Scientist: The target is a DUF1801 domain-containing protein from Nocardioidaceae.

Target sequence: MAAGTTAPTGASVDDFVTRLVDPQQREDCRRLIALMSRISGHPPVMWGPSIIGFDTYHYRYESGREGDMCTLGFAPRNRDLAIYFVNGLSLYAHELENLGPHRAAKTCLYVRRLDGVDLDVLTRMLTHAYADITARHGQLGRAE

Starting binder: DLVEELASMSDSELKQSLPDIKQEFFDQNVSDDVSESEKEELAADVDDDELFFQIQMILIFIFHQ

The two are predicted to dock like this:
């Protein structure tokens, strides 16, 4: 299979989650799906072979490069859940201090297990991120 | 600068470059609080499709705010 793009696919999210070998990973995925579906009001959709996304926005750079991106999303990895914050994790420095064990990048939060983090803190981060990303990208472009 | 190089690439060029840039991408974009060995673990655990996705998010974050 060719390398994926940032685009929705027709693949089944339930099939993807069901085939994950680690039952703790399956449980964490279903918990994040429930959380992000509730926050966004959108169902989970596969974006490429391993990314689960919620809602869509269109982006366009000055260079003319453009595409679609999910507004919220995550990917189960072998050791971590990768949780995406396209608006930047620097906005959540105080929340991160209270979240529990994690590793952070500019737009990606890595947690080993959801049981290890404070879900109320994570919910607040994701709720703000969804609203913030929607407001930013609603002004410059829109998902259909 | 790695981000400027990535921003100048077409999607096709970026996909071809993924194996060559993976470690540098994680070295530059994961917090300095994370050890070098943990950054190597994070890089080893990502496939090309997810890496492309994460690179795209960085570009959106930097250039489409």
């Amino acid at each position: 299979m060719a390398a994926g793009t940032t685009a929705p696919t027709g693949a089944s999210v339930d099939d993807f989650v069901t085939r994950l070998v680690d039952p703790q990973q399956r449980e964490d995925c279903r918990r994040l799906i429930a959380l992000m579906s509730r926050i966004s009001g959108h169902p989970p959709v596969m974006w490429g072979p391993s990314i689960i996304g919620f809602d869509t926005y269109h982006y366009r750079y000055e260079s003319g490069r453009e595409g679609d991106m999910c507004t919220l999303g995550f990917a189960p990895r072998n050791r971590d859940l990768a949780i995406y914050f396209v608006n930047g994790l620097s906005l959540y420095a105080h929340e991160l201090e209270n979240l529990g064990p994690h590793r952070a990048a500019k737009t990606c939060l890595y947690v080993r297990r959801l049981d290890g983090v404070d879900l109320d803190v994570l919910t607040r981060m994701l709720t703000h991120a969804y609203a913030d990303i929607t407001a930013r990208h609603g002004q410059l472009g829109r998902a259909e | 600068d790695l981000v400027e190089e990535l921003a100048s690439m077409s999607d096709s060029e970026l996909k071809q470059s993924l194996p060559d840039i993976k470690q540098e991408f994680f070295d530059q974009n994961v917090s300095d609080d994370v050890s070098e060995s943990e950054k190597e673990e994070l890089a080893a655990d990502v496939d090309d499709d997810e890496l492309f996705f994460q690179i795209q998010m960085i570009l959106i974050f930097i250039f489409h705010q």

Colleague: Every structure and effect on binding here is a model's prediction, not a measurement.

Scientist: What does changing binder alanine 43 to tryptophan do?

Colleague: It scores below the starting design, which remains the baseline. Ala43, in helix 3, has no steady target contact, and tryptophan only grazes target Arg77, while hydrogen bonds to target Lys106 disappear elsewhere.

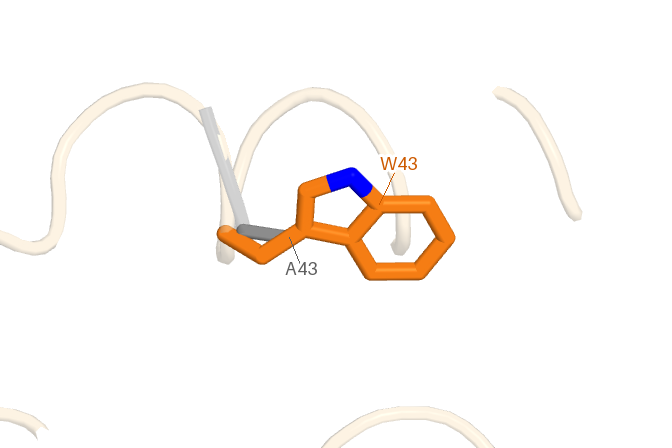
Alanine 43 to tryptophan, old side chain gray and new orange, with no target residue (blue in other close-ups) near enough to draw. These views use one predicted model apiece and draw its polar contacts as dashes; the description keeps to bonds found in a majority of the models.

Scientist: And glutamine 54 to methionine?

Colleague: It scores about level, so glutamine stays. This helix 4 residue loses its packing against target Tyr84 and hydrogen bond to target Tyr110, suggesting neither is essential.

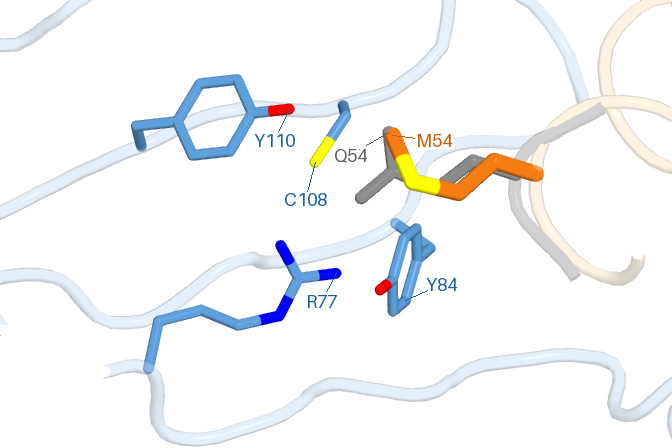
Glutamine 54 to methionine, with target Arg77, Tyr84, Cys108 and Tyr110.

Scientist: Methionine 57 to leucine?

Colleague: The calculation favors it, making it the baseline. Both side chains reach from helix 4 to target Met69, Tyr84 and Val86. The less flexible leucine may settle more readily on that hydrophobic patch.

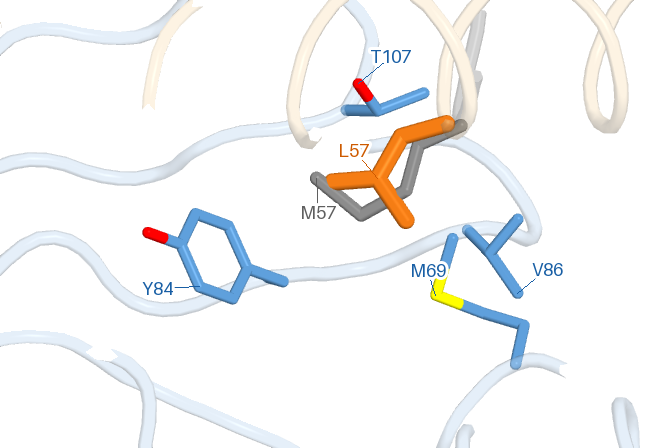
Methionine 57 to leucine, with target Met69, Tyr84 and Val86.

Scientist: What about valine 30 to leucine, valine 46 to threonine and isoleucine 58 to tryptophan?

Colleague: Together they score above the baseline and are kept. In the binder's loops, Leu30 reaches target Ala105 and Tyr110, and Thr46 turns a glancing contact with target Arg77 into a hydrogen bond. Trp58 retains target Lys106 but loses Thr107. No single mutation can take the credit.

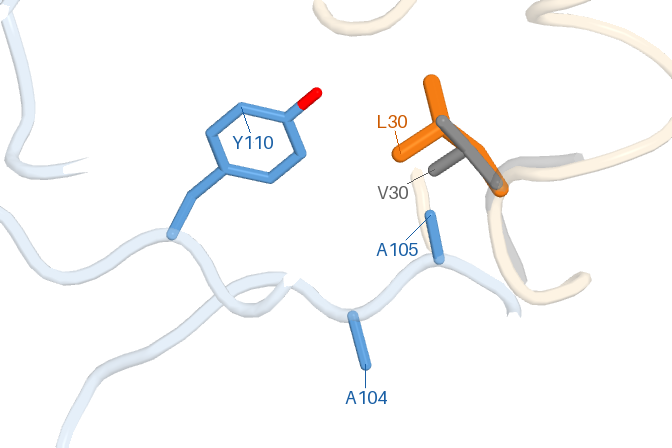
Valine 30 to leucine, with target Ala104, Ala105 and Tyr110.

Scientist: Lysine 15 to arginine, glutamine 28 to glutamate, threonine 46 to valine and phenylalanine 61 to leucine?

Colleague: Roughly a tie, and the baseline stands. Val46 rests against target Arg77 without hydrogen bonding, and Leu61 loses target Val86. Arg15 and Glu28 merely brush the target.

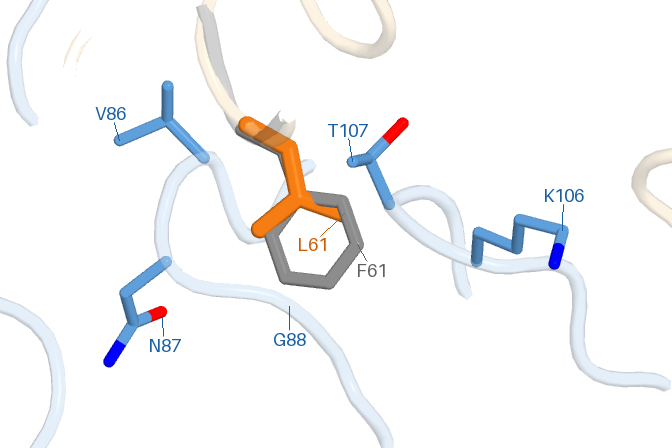
Phenylalanine 61 to leucine, with target Val86, Asn87, Gly88 and Thr107.

Scientist: Leucine 6 to histidine, aspartate 11 to proline, aspartate 45 to glycine and glutamine 54 to methionine?

Colleague: That mutant is strongly disfavored. Gly45 has no side chain to replace aspartate's salt bridge to target Arg77 or hydrogen bonds to target Asn78 and Arg79. Pro11 forfeits a salt bridge to target Arg65. These losses probably outweigh Met54, which is neutral alone.

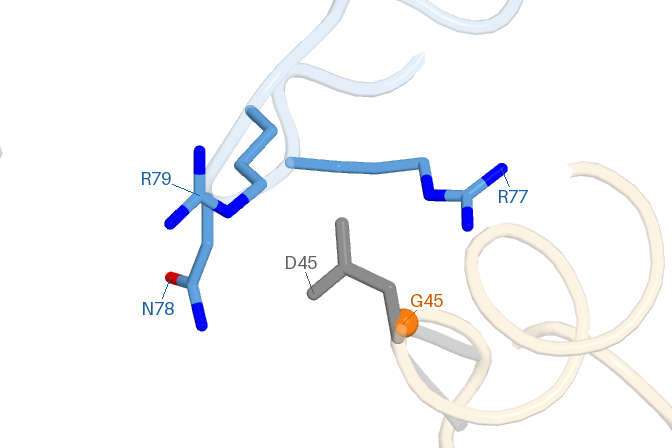
Aspartate 45 to glycine, with target Arg77, Asn78 and Arg79.

Scientist: Leucine 6 to alanine, asparagine 29 to leucine, glutamate 50 to asparagine and phenylalanine 61 to valine?

Colleague: It scores far below the baseline. Asn50 loses the salt bridge and packing with target Arg77, and Val61 keeps only target Asn87 from phenylalanine's broad footprint. Positions 6 and 29 retain their contacts, so the shortened helix 4 residues are likelier causes.

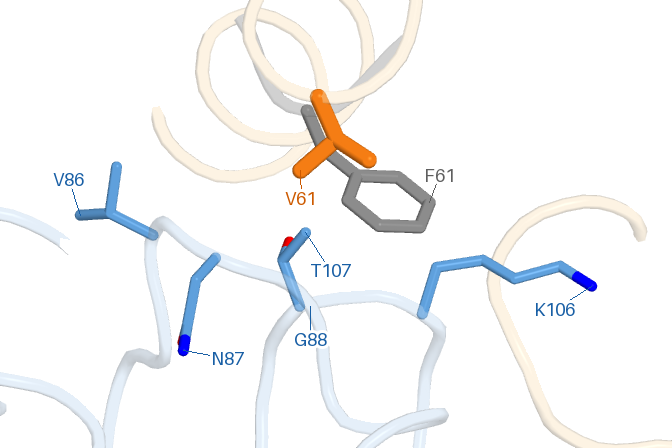
Phenylalanine 61 to valine, with target Val86, Asn87, Gly88 and Thr107.

Scientist: How about serine 12 to glutamate, lysine 15 to arginine, aspartate 49 to glutamate and glutamine 65 to asparagine?

Colleague: This set is favored and carried forward. Arg15 gains hydrogen bonds to the backbone of target Ala3 and Gly4, and Asn65 exchanges packing against target Arg60 for a hydrogen bond to Arg136. Either may help. Glu12 has no steady partner, and Glu49 stays against target Pro49.

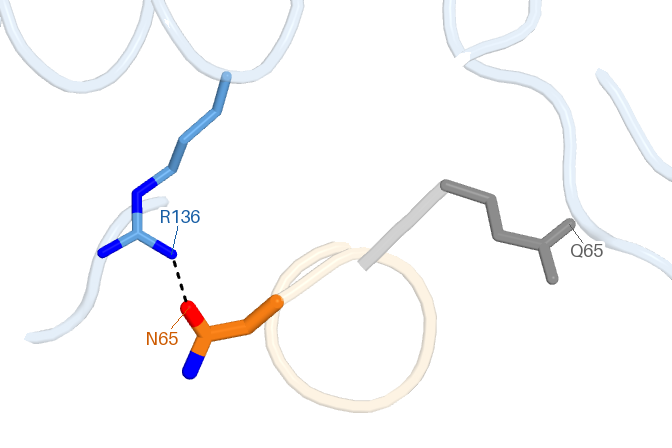
Glutamine 65 to asparagine, with target Arg136 and the old binder overlaid on the new pose.

Scientist: Leucine 6 to tryptophan, asparagine 29 to glutamine, leucine 30 to valine and phenylalanine 52 to tyrosine?

Colleague: The calculation disfavors them. Tyr52 adds a hydrogen bond to target Gly4, but Val30 scarcely reaches target Ala105, and binder Ser31 loses a hydrogen bond to target Ala104. A looser loop may be responsible.

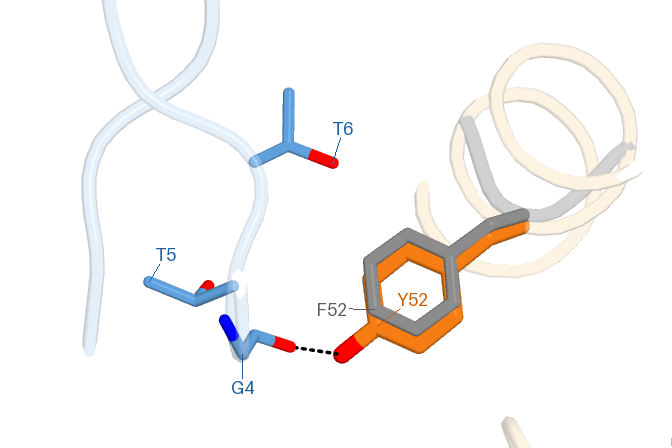
Phenylalanine 52 to tyrosine, with target Gly4, Thr5 and Thr6.

Scientist: Phenylalanine 26 to alanine, glutamate 41 to leucine, leucine 42 to tyrosine and phenylalanine 53 to valine?

Colleague: This mutant scores far below the baseline. Leu41 gives up salt bridges to target Arg79 and Arg112, and the small Val53 loses target Thr6, Met69 and Cys70. Both are plausible causes, since Tyr42 keeps leucine's partners and Ala26 loses only a faint contact.

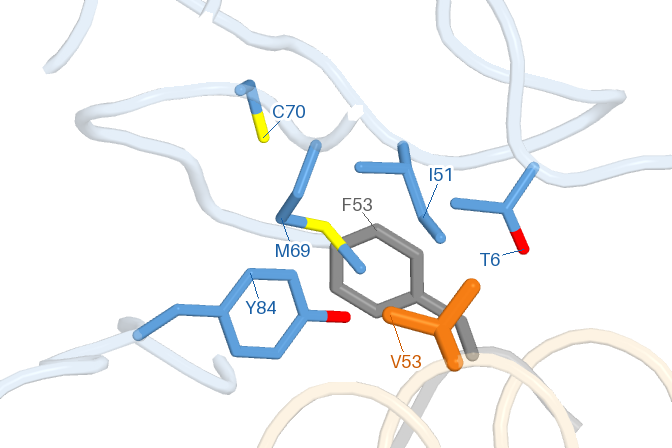
Phenylalanine 53 to valine, with target Thr6, Ile51, Met69, Cys70 and Tyr84.

Scientist: Tryptophan 58 to phenylalanine, phenylalanine 61 to leucine and asparagine 65 to glutamine?

Colleague: They are disfavored. Phe58 still lies against target Lys106, but Leu61 loses that residue, and Gln65 drops the hydrogen bond to target Arg136. Their effects cannot be separated.

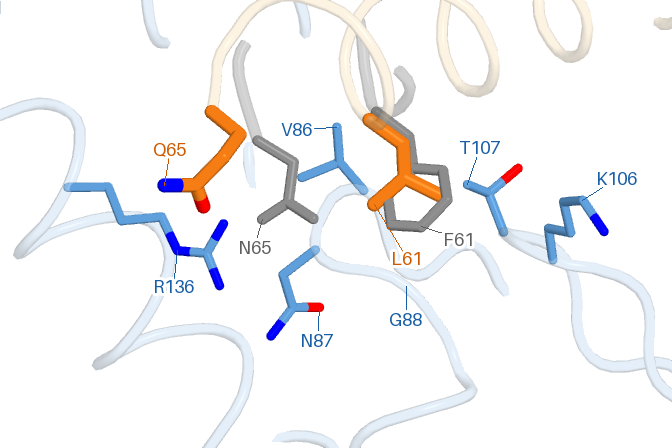
Phenylalanine 61 to leucine and asparagine 65 to glutamine, with target Asn87, Lys106 and Arg136.

Scientist: What does isoleucine 60 to tryptophan do?

Colleague: It is strongly disfavored. Ile60, in helix 4, nestles among target Tyr57, Tyr59, Met69 and Val86. Tryptophan leaves target Tyr59 and Met69 for Arg136 and His137, which suggests it is too bulky for that hydrophobic site.

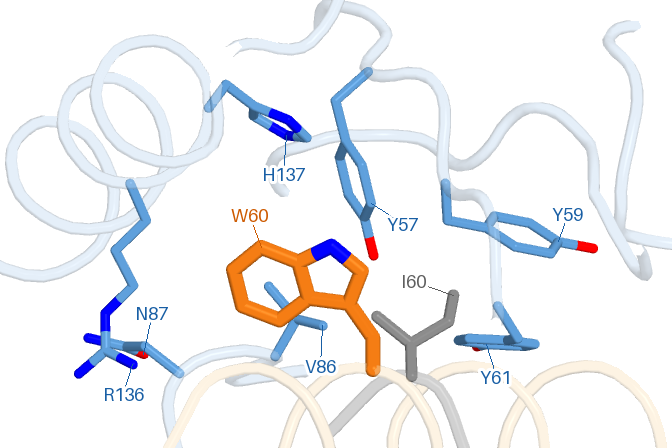
Isoleucine 60 to tryptophan, with target Tyr57, Tyr59, Val86, Arg136 and His137.

Scientist: Glutamate 38 to aspartate, leucine 42 to tyrosine, aspartate 45 to arginine and glutamate 50 to methionine?

Colleague: The combination scores far below the baseline. Arg45 pairs with target Asp80, but loses aspartate's hydrogen bonds and probably repels target Arg77, Arg79 and Arg112. Met50 cannot make glutamate's polar contacts with target Arg77 and Tyr84. Asp38 and Tyr42 still meet target Arg103.

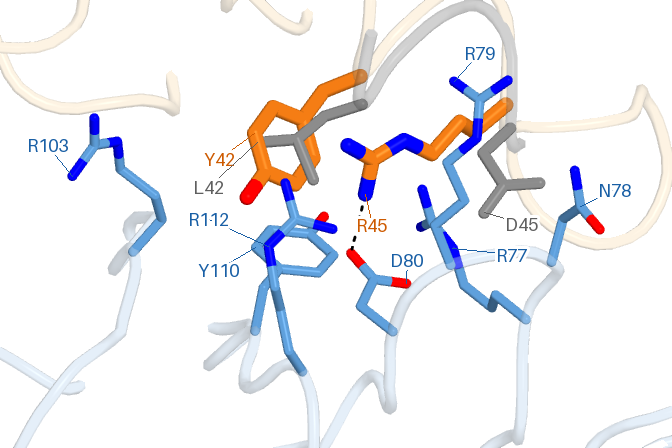
Aspartate 45 to arginine and leucine 42 to tyrosine, with target Arg77, Arg79, Asp80, Arg103, Tyr110 and Arg112.

Scientist: Serine 37 to glutamate, leucine 42 to isoleucine, alanine 43 to methionine and leucine 57 to glutamine?

Colleague: The calculation favors this mutant, which becomes the baseline. The mutated residues' contacts don't explain why: Glu37 and Met43 have no steady partners, Ile42 keeps target Arg103 and Tyr110, and Gln57 loses target Tyr84. A new salt bridge between binder Asp45 and target Arg79 may contribute.

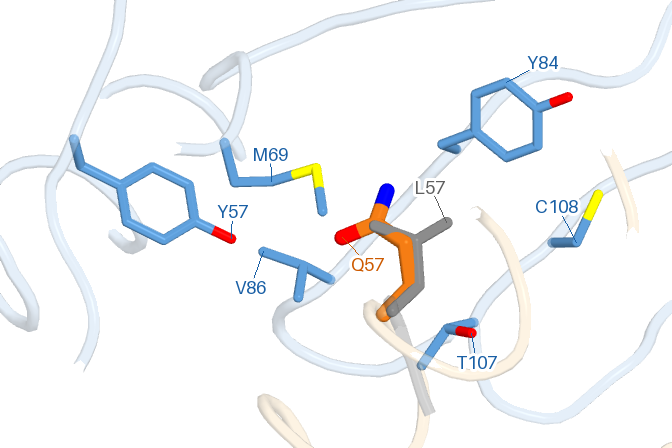
Leucine 57 to glutamine, with target Met69, Tyr84 and Val86.

Scientist: And glutamine 57 to tryptophan?

Colleague: That scores below the baseline. Tryptophan adds target Ile51 and Tyr84, but binder Phe53 loses target Cys70 and Tyr84, so the large ring seems to crowd its neighbor.

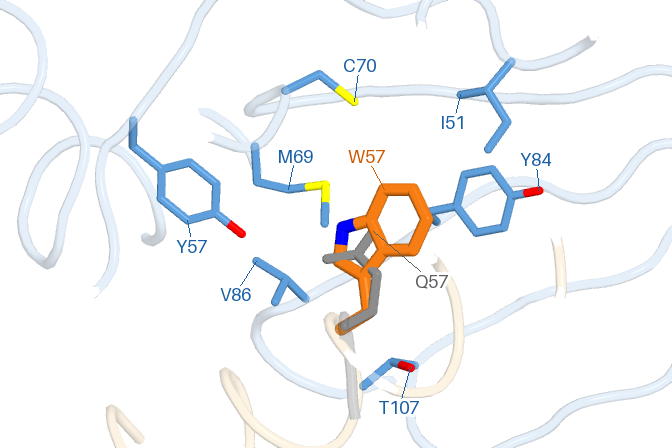
Glutamine 57 to tryptophan, with target Ile51, Met69, Cys70, Tyr84 and Val86.

Scientist: Serine 31 to aspartate, glutamate 49 to aspartate, glutamate 50 to glutamine and glutamine 57 to leucine?

Colleague: They score about even and are not kept. Gln50 replaces the salt bridge to target Arg77 with a hydrogen bond and still packs there, so charge may be dispensable at this position. Leu57 regains target Tyr84, while Asp31 and Asp49 keep the same partners.

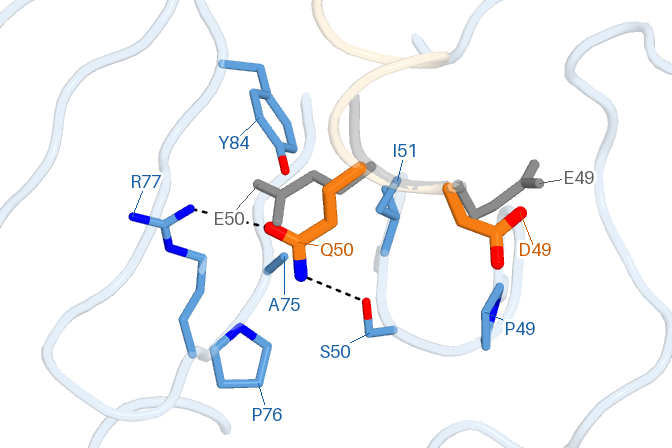
Glutamate 50 to glutamine and glutamate 49 to aspartate, with target Pro49, Ser50, Arg77 and Tyr84.

Scientist: Aspartate 45 to glutamine, phenylalanine 52 to lysine, glutamine 54 to tyrosine and histidine 64 to aspartate?

Colleague: These are disfavored. Gln45 still hydrogen-bonds to the target loop but loses the salt bridge to its Arg79, a possible cause. Tyr54 drops the hydrogen bond to target Tyr110. New ones from Lys52 to target Thr5, and Asp64 to target Tyr61 and His137, apparently don't compensate.

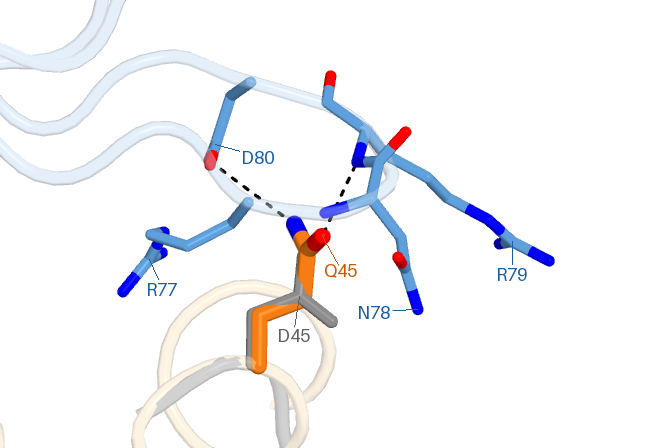
Aspartate 45 to glutamine, with target Arg77, Asn78, Arg79 and Asp80.

Scientist: Which design comes out best?

Colleague: The baseline that adds Glu37, Ile42, Met43 and Gln57, while carrying Glu12, Arg15, Leu30, Thr46, Glu49, Trp58 and Asn65. It scores far above the start, with a confidently predicted interface.

Final binder: DLVEELASMSDEELRQSLPDIKQEFFDQNLSDDVSEEEKEEIMADTDDEELFFQIQQWLIFIFHN

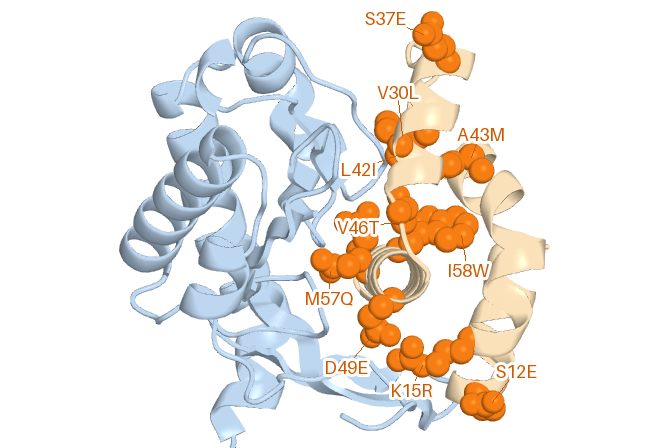
The final complex, target pale blue and binder pale orange, with side chains that differ from the start as orange spheres.

Scientist: So what does this target want from a binder?

Colleague: The predictions favor a helix that fits the hydrophobic surface around target Met69, Tyr84 and Val86, with phenylalanine at binder positions 53 and 61, isoleucine at 60, and a medium-sized leucine or glutamine at 57. Tryptophan at 57, and especially at 60, is disfavored on its own.

The remaining advice, like that for the phenylalanines, is inferred from combined mutations. Facing target Arg77, Arg79 and Arg112, the predictions favor acidic Glu41 and Asp45, and a long polar side chain at 50. At the edges, they favor leucine at 30 and hydrogen bonds from Arg15 and Asn65. Avoid glycine or positive charge at 45, and shrinking 53 or 61 to valine.